Interviewer: The target is a DUF5395 family protein from Rhodospirillales, possibly a single domain of it.

Target sequence: MKSDIDMIISHDGEKWIARNDSIAVEGRSFPELDANLVESLRESGRYDGSRLTVFMGFDITTIPSWIHQYAPHYFNRYVHVDV

Starting nanobody, numbered sequentially: QVQLVESGGGLVQPGGSLRLSCAASGSSSGVIERGWYRQAPGKQRELVAHIFSNGGTRYADSVKGRFTISRDNAKNTVYLQMNSLKPEDTAVYYCNELRIDEEDPNGVYVRLKTSWGQGTQVTVSS

The predicted pose of the binder on its target:
């Protein structure tokens, strides 16, 4: 599956953070994170009217090693948005 | 399918007030937020205010203290109370709704969808 925008997602113990060189957004839940992503894309003015696929690749270095055995293949996400 | 219908726009003098309404028909599930954007001629569309499903609100800096977003869940309606209006507030105001349209049952994929109203003109002029 191809993506238009690639980001790294992590969790700091209180909230999710998705970022790349251009965009940084946060949310205490995935719905909140995703809403903030949509707003950030709209504010940029570069994507008006676009349908985009955003890939959020999970940063494995933020997961304690004891949980890796039970993690469901990390929390990589594809988010399809209407800007 | 959800339809959003705005009302309450019009012509008002500077310093005046207007109240916009956005009624939703055909309730949808997975609603994340409803809110208002505006667009003046020759300008980029901009956020005015959002209300999240949990009741939290967010405002553009340019309207904080003057505009208030609220909702009436029994009527499926979101309101924007606009006070101390300025000529710079002149724009077409659009309401919207962001929702989760589809999630992969075993997956890593989510589809978000935005529904938009038709827009209502607000003009602030002497």
């Amino acid at each position: 599956m191809k993506s238009d925008i690639d980001m790294i997602i992590s969790h700091d113990g209180e909230k999710w953070i998705a970022r790349n060189d251009s965009i940084a957004v946060e949310g205490r839940s995935f719905p909140e994170l995703d809403a903030n992503l949509v707003e950030s894309l709209r504010e940029s003015g570069r994507y008006d009217g676009s349908r985009l696929t955003v890939f959020m690749g999970f940063d494995i270095t933020t997961i304690p090693s004891w949980i890796h055995q039970y993690a469901p293949h990390y929390f990589n996400r594809y988010v399809h948005v209407d800007v | 399918q959800v339809q959003l219908v705005e009302s309450g726009g019009g012509l008002v003098q500077p310093g005046g007030s207007l109240r916009l309404s956005c009624a939703a028909s055909g309730s949808s599930s997975g609603v994340i937020e409803r809110g208002w954007y505006r667009q003046a001629p020759g300008k980029q569309r901009e956020l005015v205010a959002h209300i999240f499903s949990n009741g939290g609100t967010r405002y553009a800096d340019s309207v904080k203290g003057r505009f208030t977003i609220s909702r009436d869940n029994a009527k499926n309606t979101v309101y924007l109370q606009m006070n101390s209006l300025k000529p710079e507030d002149t724009a077409v105001y659009y309401c919207n709704e962001l929702r989760i349209d589809e999630e992969d049952p075993n997956g890593v994929y989510v589809r978000l969808k935005t529904s938009w109203g038709q827009g209502t003109q607000v003009t602030v002029s002497s």

Designer: All structures and outcomes here are model predictions, untested by experiment.

Interviewer: What does H to R at position 50, in the binder's CDR2, do?

Designer: Predicted affinity rises. Histidine only grazes the target's E39, whereas arginine rests against it and hydrogen-bonds to the target's N36 and A35 backbone. A long, positive side chain probably suits this acidic helix. Although the binder's Q44 loses its hydrogen bond to the target's R42 backbone, this mutant becomes the template.

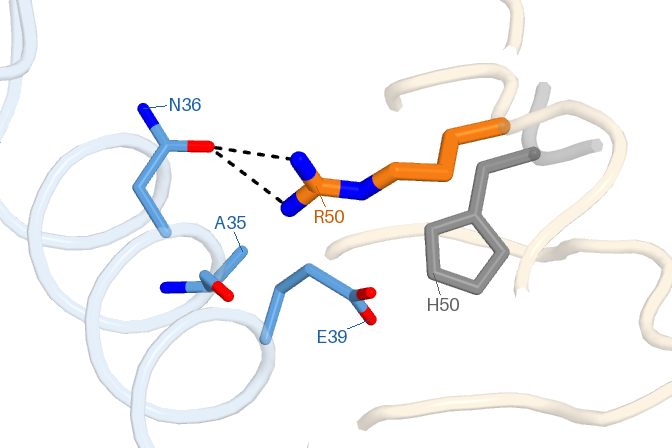
H to R at position 50, with the old side chain gray, the new one orange and target A35, N36 and E39 blue. These views use one predicted model apiece and draw its polar contacts as dashes; the text follows the consensus of the predictions, so the two can differ.

Interviewer: And G to K at position 107, in CDR3?

Designer: Computed binding drops sharply. Glycine has only marginal contact with the target's R77, and the mutant has no reliable placement. The loop may need glycine's flexibility, or lysine may be repelled by that arginine.

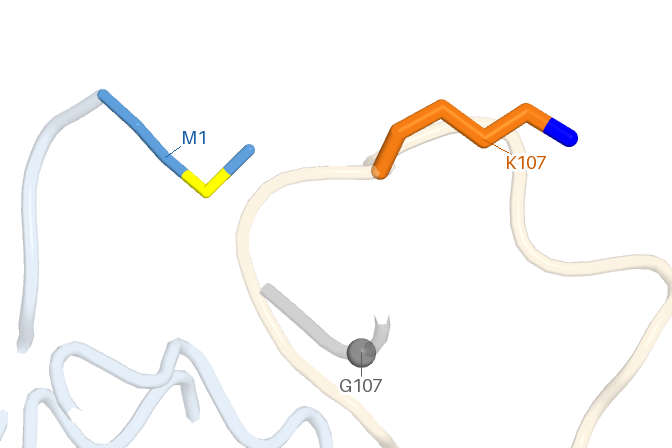
G to K at position 107, laid onto the template's pose, with target M1.

Interviewer: What about T to D at position 114, also in CDR3?

Designer: It comes out far behind in the prediction. Threonine hydrogen-bonds to the target's R42 and D82. Aspartate forms a salt bridge with R42 but loses the bonds to D82, perhaps because the two negative charges repel. Contacts gained by the binder's Q44 and F52 do not make up for it.

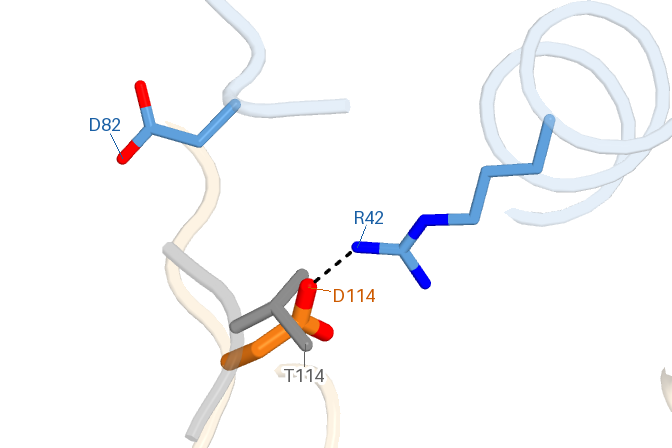
T to D at position 114, with target R42 and D82.

Interviewer: How does V to I at position 110 fare?

Designer: Predicted affinity is essentially unchanged. Both residues pair backbone to backbone with Y78 and H80 on a target strand, though isoleucine loses valine's contact with the target's V79. The pairing seems to matter more than the extra carbon. The template keeps valine.

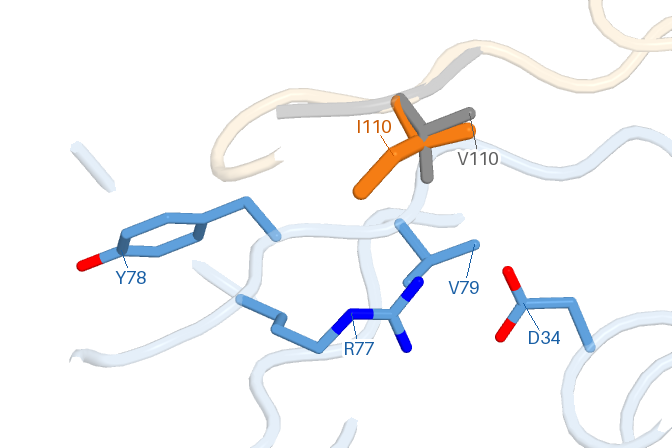
V to I at position 110, with target D34, R77, Y78 and V79.

Interviewer: And R to K at position 111?

Designer: Computed binding holds about level. Either side chain lies against the target's H80. Lysine sits near the like-charged target R51, while the binder's Y109 gains contact with the target's Y78. These small shifts may cancel, and arginine stays.

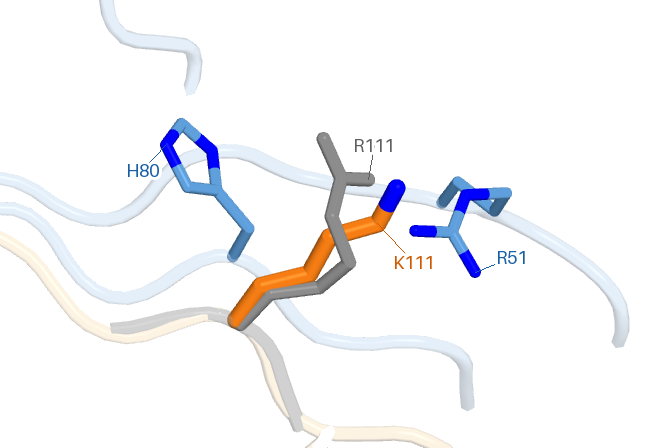
R to K at position 111, with target R51 and H80.

Interviewer: What happens with T to N at position 114?

Designer: The mutant is predicted to bind more weakly. Asparagine hydrogen-bonds to the target's R42 and the backbone of D82, preserving only part of threonine's network. The loss is smaller than with aspartate, which suggests that both threonine's particular fit and its neutrality count.

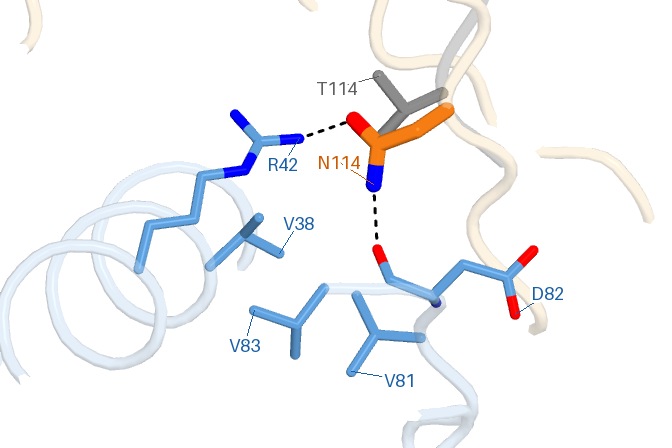
T to N at position 114, with target V38, R42, V81, D82 and V83.

Interviewer: What about L to Q at position 112, in CDR3?

Designer: Predicted affinity falls steeply. Leucine nestles against the target's D34, V79 and V81 while its backbone pairs with H80. With glutamine, no dependable complex emerges. A polar amide is probably a poor partner for those valines.

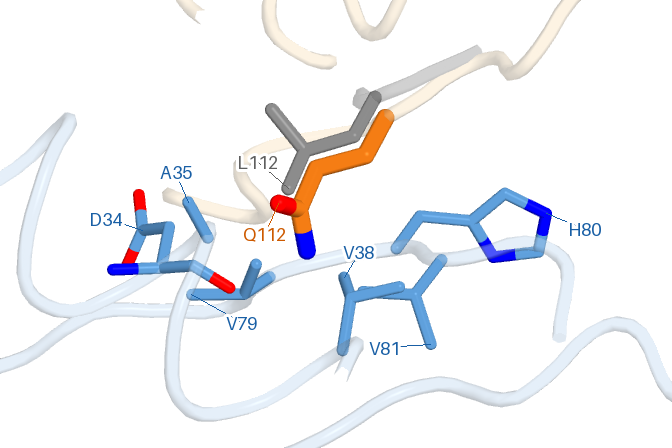
L to Q at position 112, laid onto the template's pose, with target D34, A35, V38, V79, H80 and V81.

Interviewer: And N to K at position 54, in CDR2?

Designer: Predicted affinity is much lower. Asparagine just brushes the target's R28. Lysine hydrogen-bonds to the target's N36 and E39, but with the nanobody in a different pose. Those bonds belong to another arrangement, so they cannot simply be added to the template's.

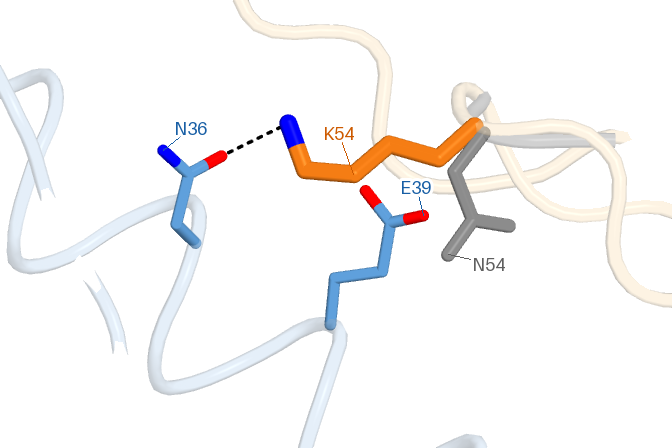
N to K at position 54, with the old binder laid onto the new pose and target N36 and E39 drawn.

Interviewer: What does L to Y at position 98, in CDR3, do?

Designer: Computed binding goes down a long way. Leucine sits against A35 and V38, a small hydrophobic patch on the target's helix. The tyrosine mutant's placement is uncertain, but its ring may be too bulky there.

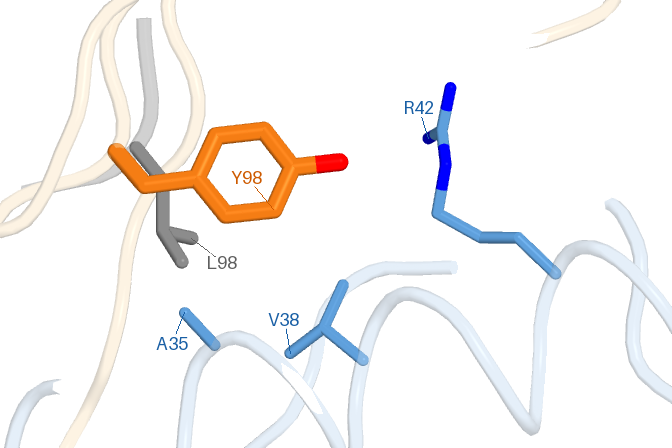
L to Y at position 98, with target A35, V38 and R42.

Interviewer: And L to I at the same position?

Designer: This too is predicted to bind far more weakly, with no trustworthy pose. Isoleucine matches leucine in size and hydrophobicity but branches nearer the backbone. Taken with tyrosine, that suggests the patch at the target's A35 and V38 selects for shape.

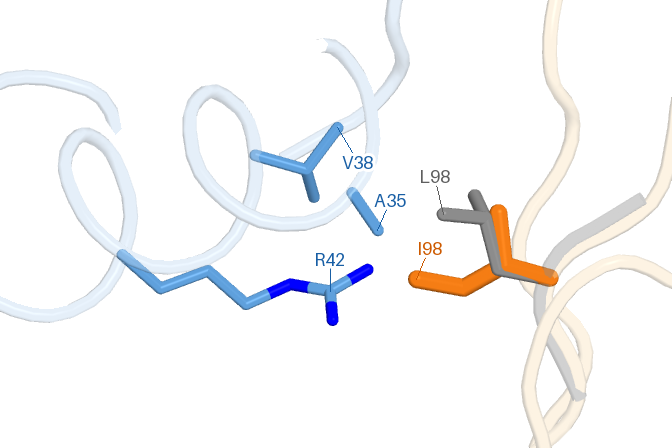
L to I at position 98, laid onto the template's pose, with target A35, V38 and R42.

Interviewer: How about Y to K at position 109, in CDR3?

Designer: The prediction puts it far behind. Tyrosine lies against the target's M1 and H80, while the lysine mutant cannot be placed with confidence. A positive charge may be unwelcome here, though the contacts do not establish why.

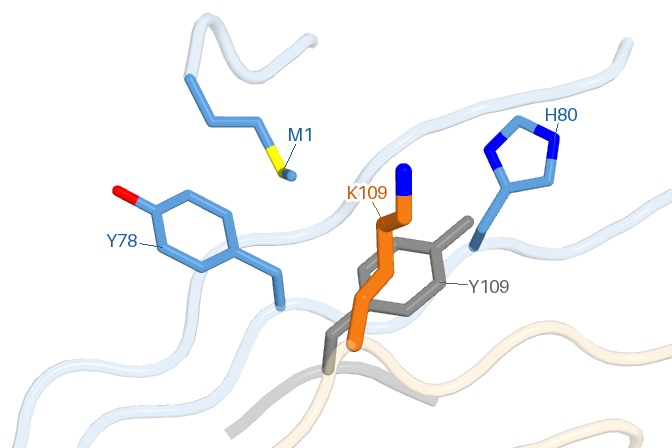
Y to K at position 109, laid onto the template's pose, with target M1, Y78 and H80.

Interviewer: What happens with R to E at position 50?

Designer: Predicted affinity falls heavily. Arginine engages the target's A35, N36 and E39, and with glutamate the model finds no convincing arrangement. Reversing the charge probably sets it against E39, consistent with arginine's advantage over histidine.

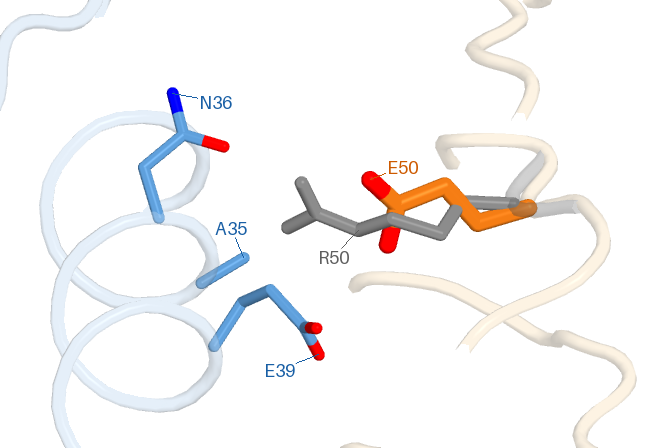
R to E at position 50, laid onto the template's pose, with target A35, N36 and E39.

Interviewer: And V to N at position 108, in CDR3?

Designer: It comes out ahead in the prediction and becomes the template. Both residues pair through their backbone with the target's Y78. Elsewhere, the binder's Q44 regains its bond to the target's R42 backbone, but that also happens with aspartate at position 114, so the contacts do not clearly explain the gain.

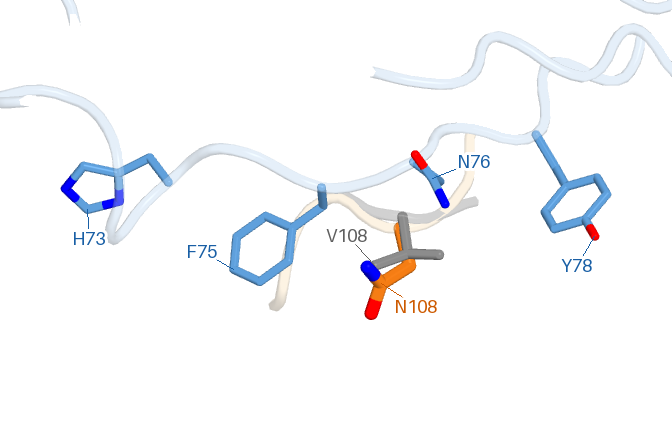
V to N at position 108, with target H73, F75, N76 and Y78.

Interviewer: What about L to T at position 112?

Designer: Computed binding goes down drastically, and the pose is unreliable. Threonine is shorter and more polar than the leucine that meets the target's D34, V79 and V81. Together with glutamine, this points to a need for a sizeable hydrophobic side chain.

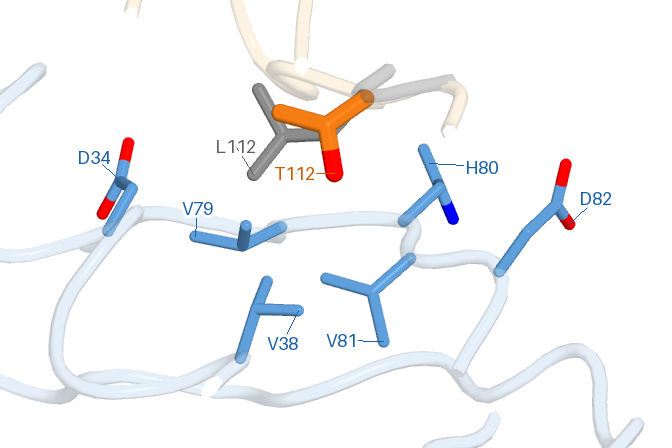
L to T at position 112, laid onto the template's pose, with target D34, V38, V79, H80, V81 and D82.

Interviewer: And Y to S at position 109?

Designer: Predicted affinity stays about the same. In this template tyrosine touches the target's Y78 and H80, and serine keeps only Y78. The ring appears dispensable, so lysine's earlier penalty may come from its charge or length. The template retains tyrosine.

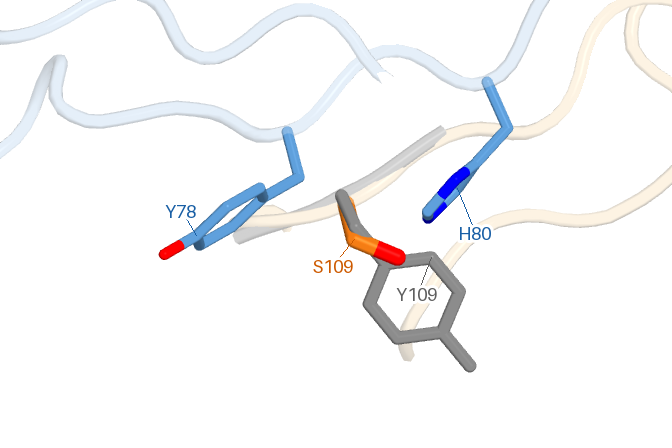
Y to S at position 109, with target Y78 and H80.

Interviewer: What does F to L at position 52, in CDR2, do?

Designer: The mutant is predicted to bind more tightly and becomes the template. Phenylalanine only skims the target's E32, A35 and N36, whereas leucine settles against E32. The binder's E33 now touches the target's A35 and E39, despite sharing E39's charge. Meanwhile the binder's Y37 loses its contacts with E39, and R50 its bond to the A35 backbone. The smaller side chain may seat better on the helix, though the gains and losses are mixed.

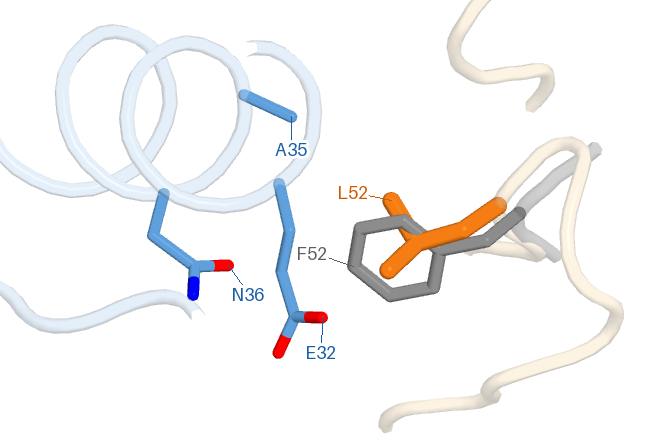
F to L at position 52, with target E32, A35 and N36.

Interviewer: Which design is best overall?

Designer: The one carrying H to R at position 50, V to N at position 108 and F to L at position 52. Its predicted affinity is much higher than the starting nanobody's, and its interface is modelled with confidence.

Final sequence: QVQLVESGGGLVQPGGSLRLSCAASGSSSGVIERGWYRQAPGKQRELVARILSNGGTRYADSVKGRFTISRDNAKNTVYLQMNSLKPEDTAVYYCNELRIDEEDPNGNYVRLKTSWGQGTQVTVSS

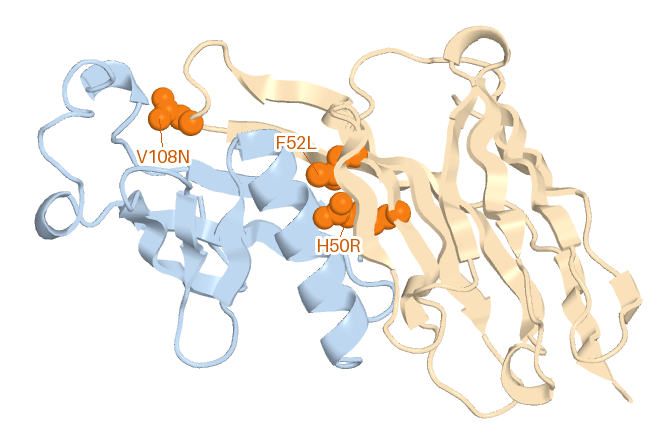
The final complex, with the target pale blue, the binder pale orange and the side chains that differ from the start as orange spheres.

Interviewer: So what does this target want from a binder?

Designer: The predictions favor a binder that grips both a strand and a helix. Along the strand, binder positions 108, 110 and 112 pair their backbones with the target's Y78 and H80. Asparagine is preferred at 108, where in the final model it also reaches the target's F75 and N76 backbone. Position 110 accepts valine or isoleucine, 111 arginine or lysine, and 109 tyrosine or serine.

Leucine is favored at binder position 112, against the target's V79, and at 98, against A35 and V38. On the helix, arginine at 50 joins the binder's R58 in bonding to the target's N36 and forming salt bridges with E39, while leucine at 52 meets E32. Threonine at 114 and the binder's framework Y37 and Q44 hydrogen-bond to the target's R42.

The predictions argue against acidic residues at binder positions 50 and 114, asparagine at 114, polar replacements at 112, a differently shaped side chain at 98, and lysine at 54, 107 or 109.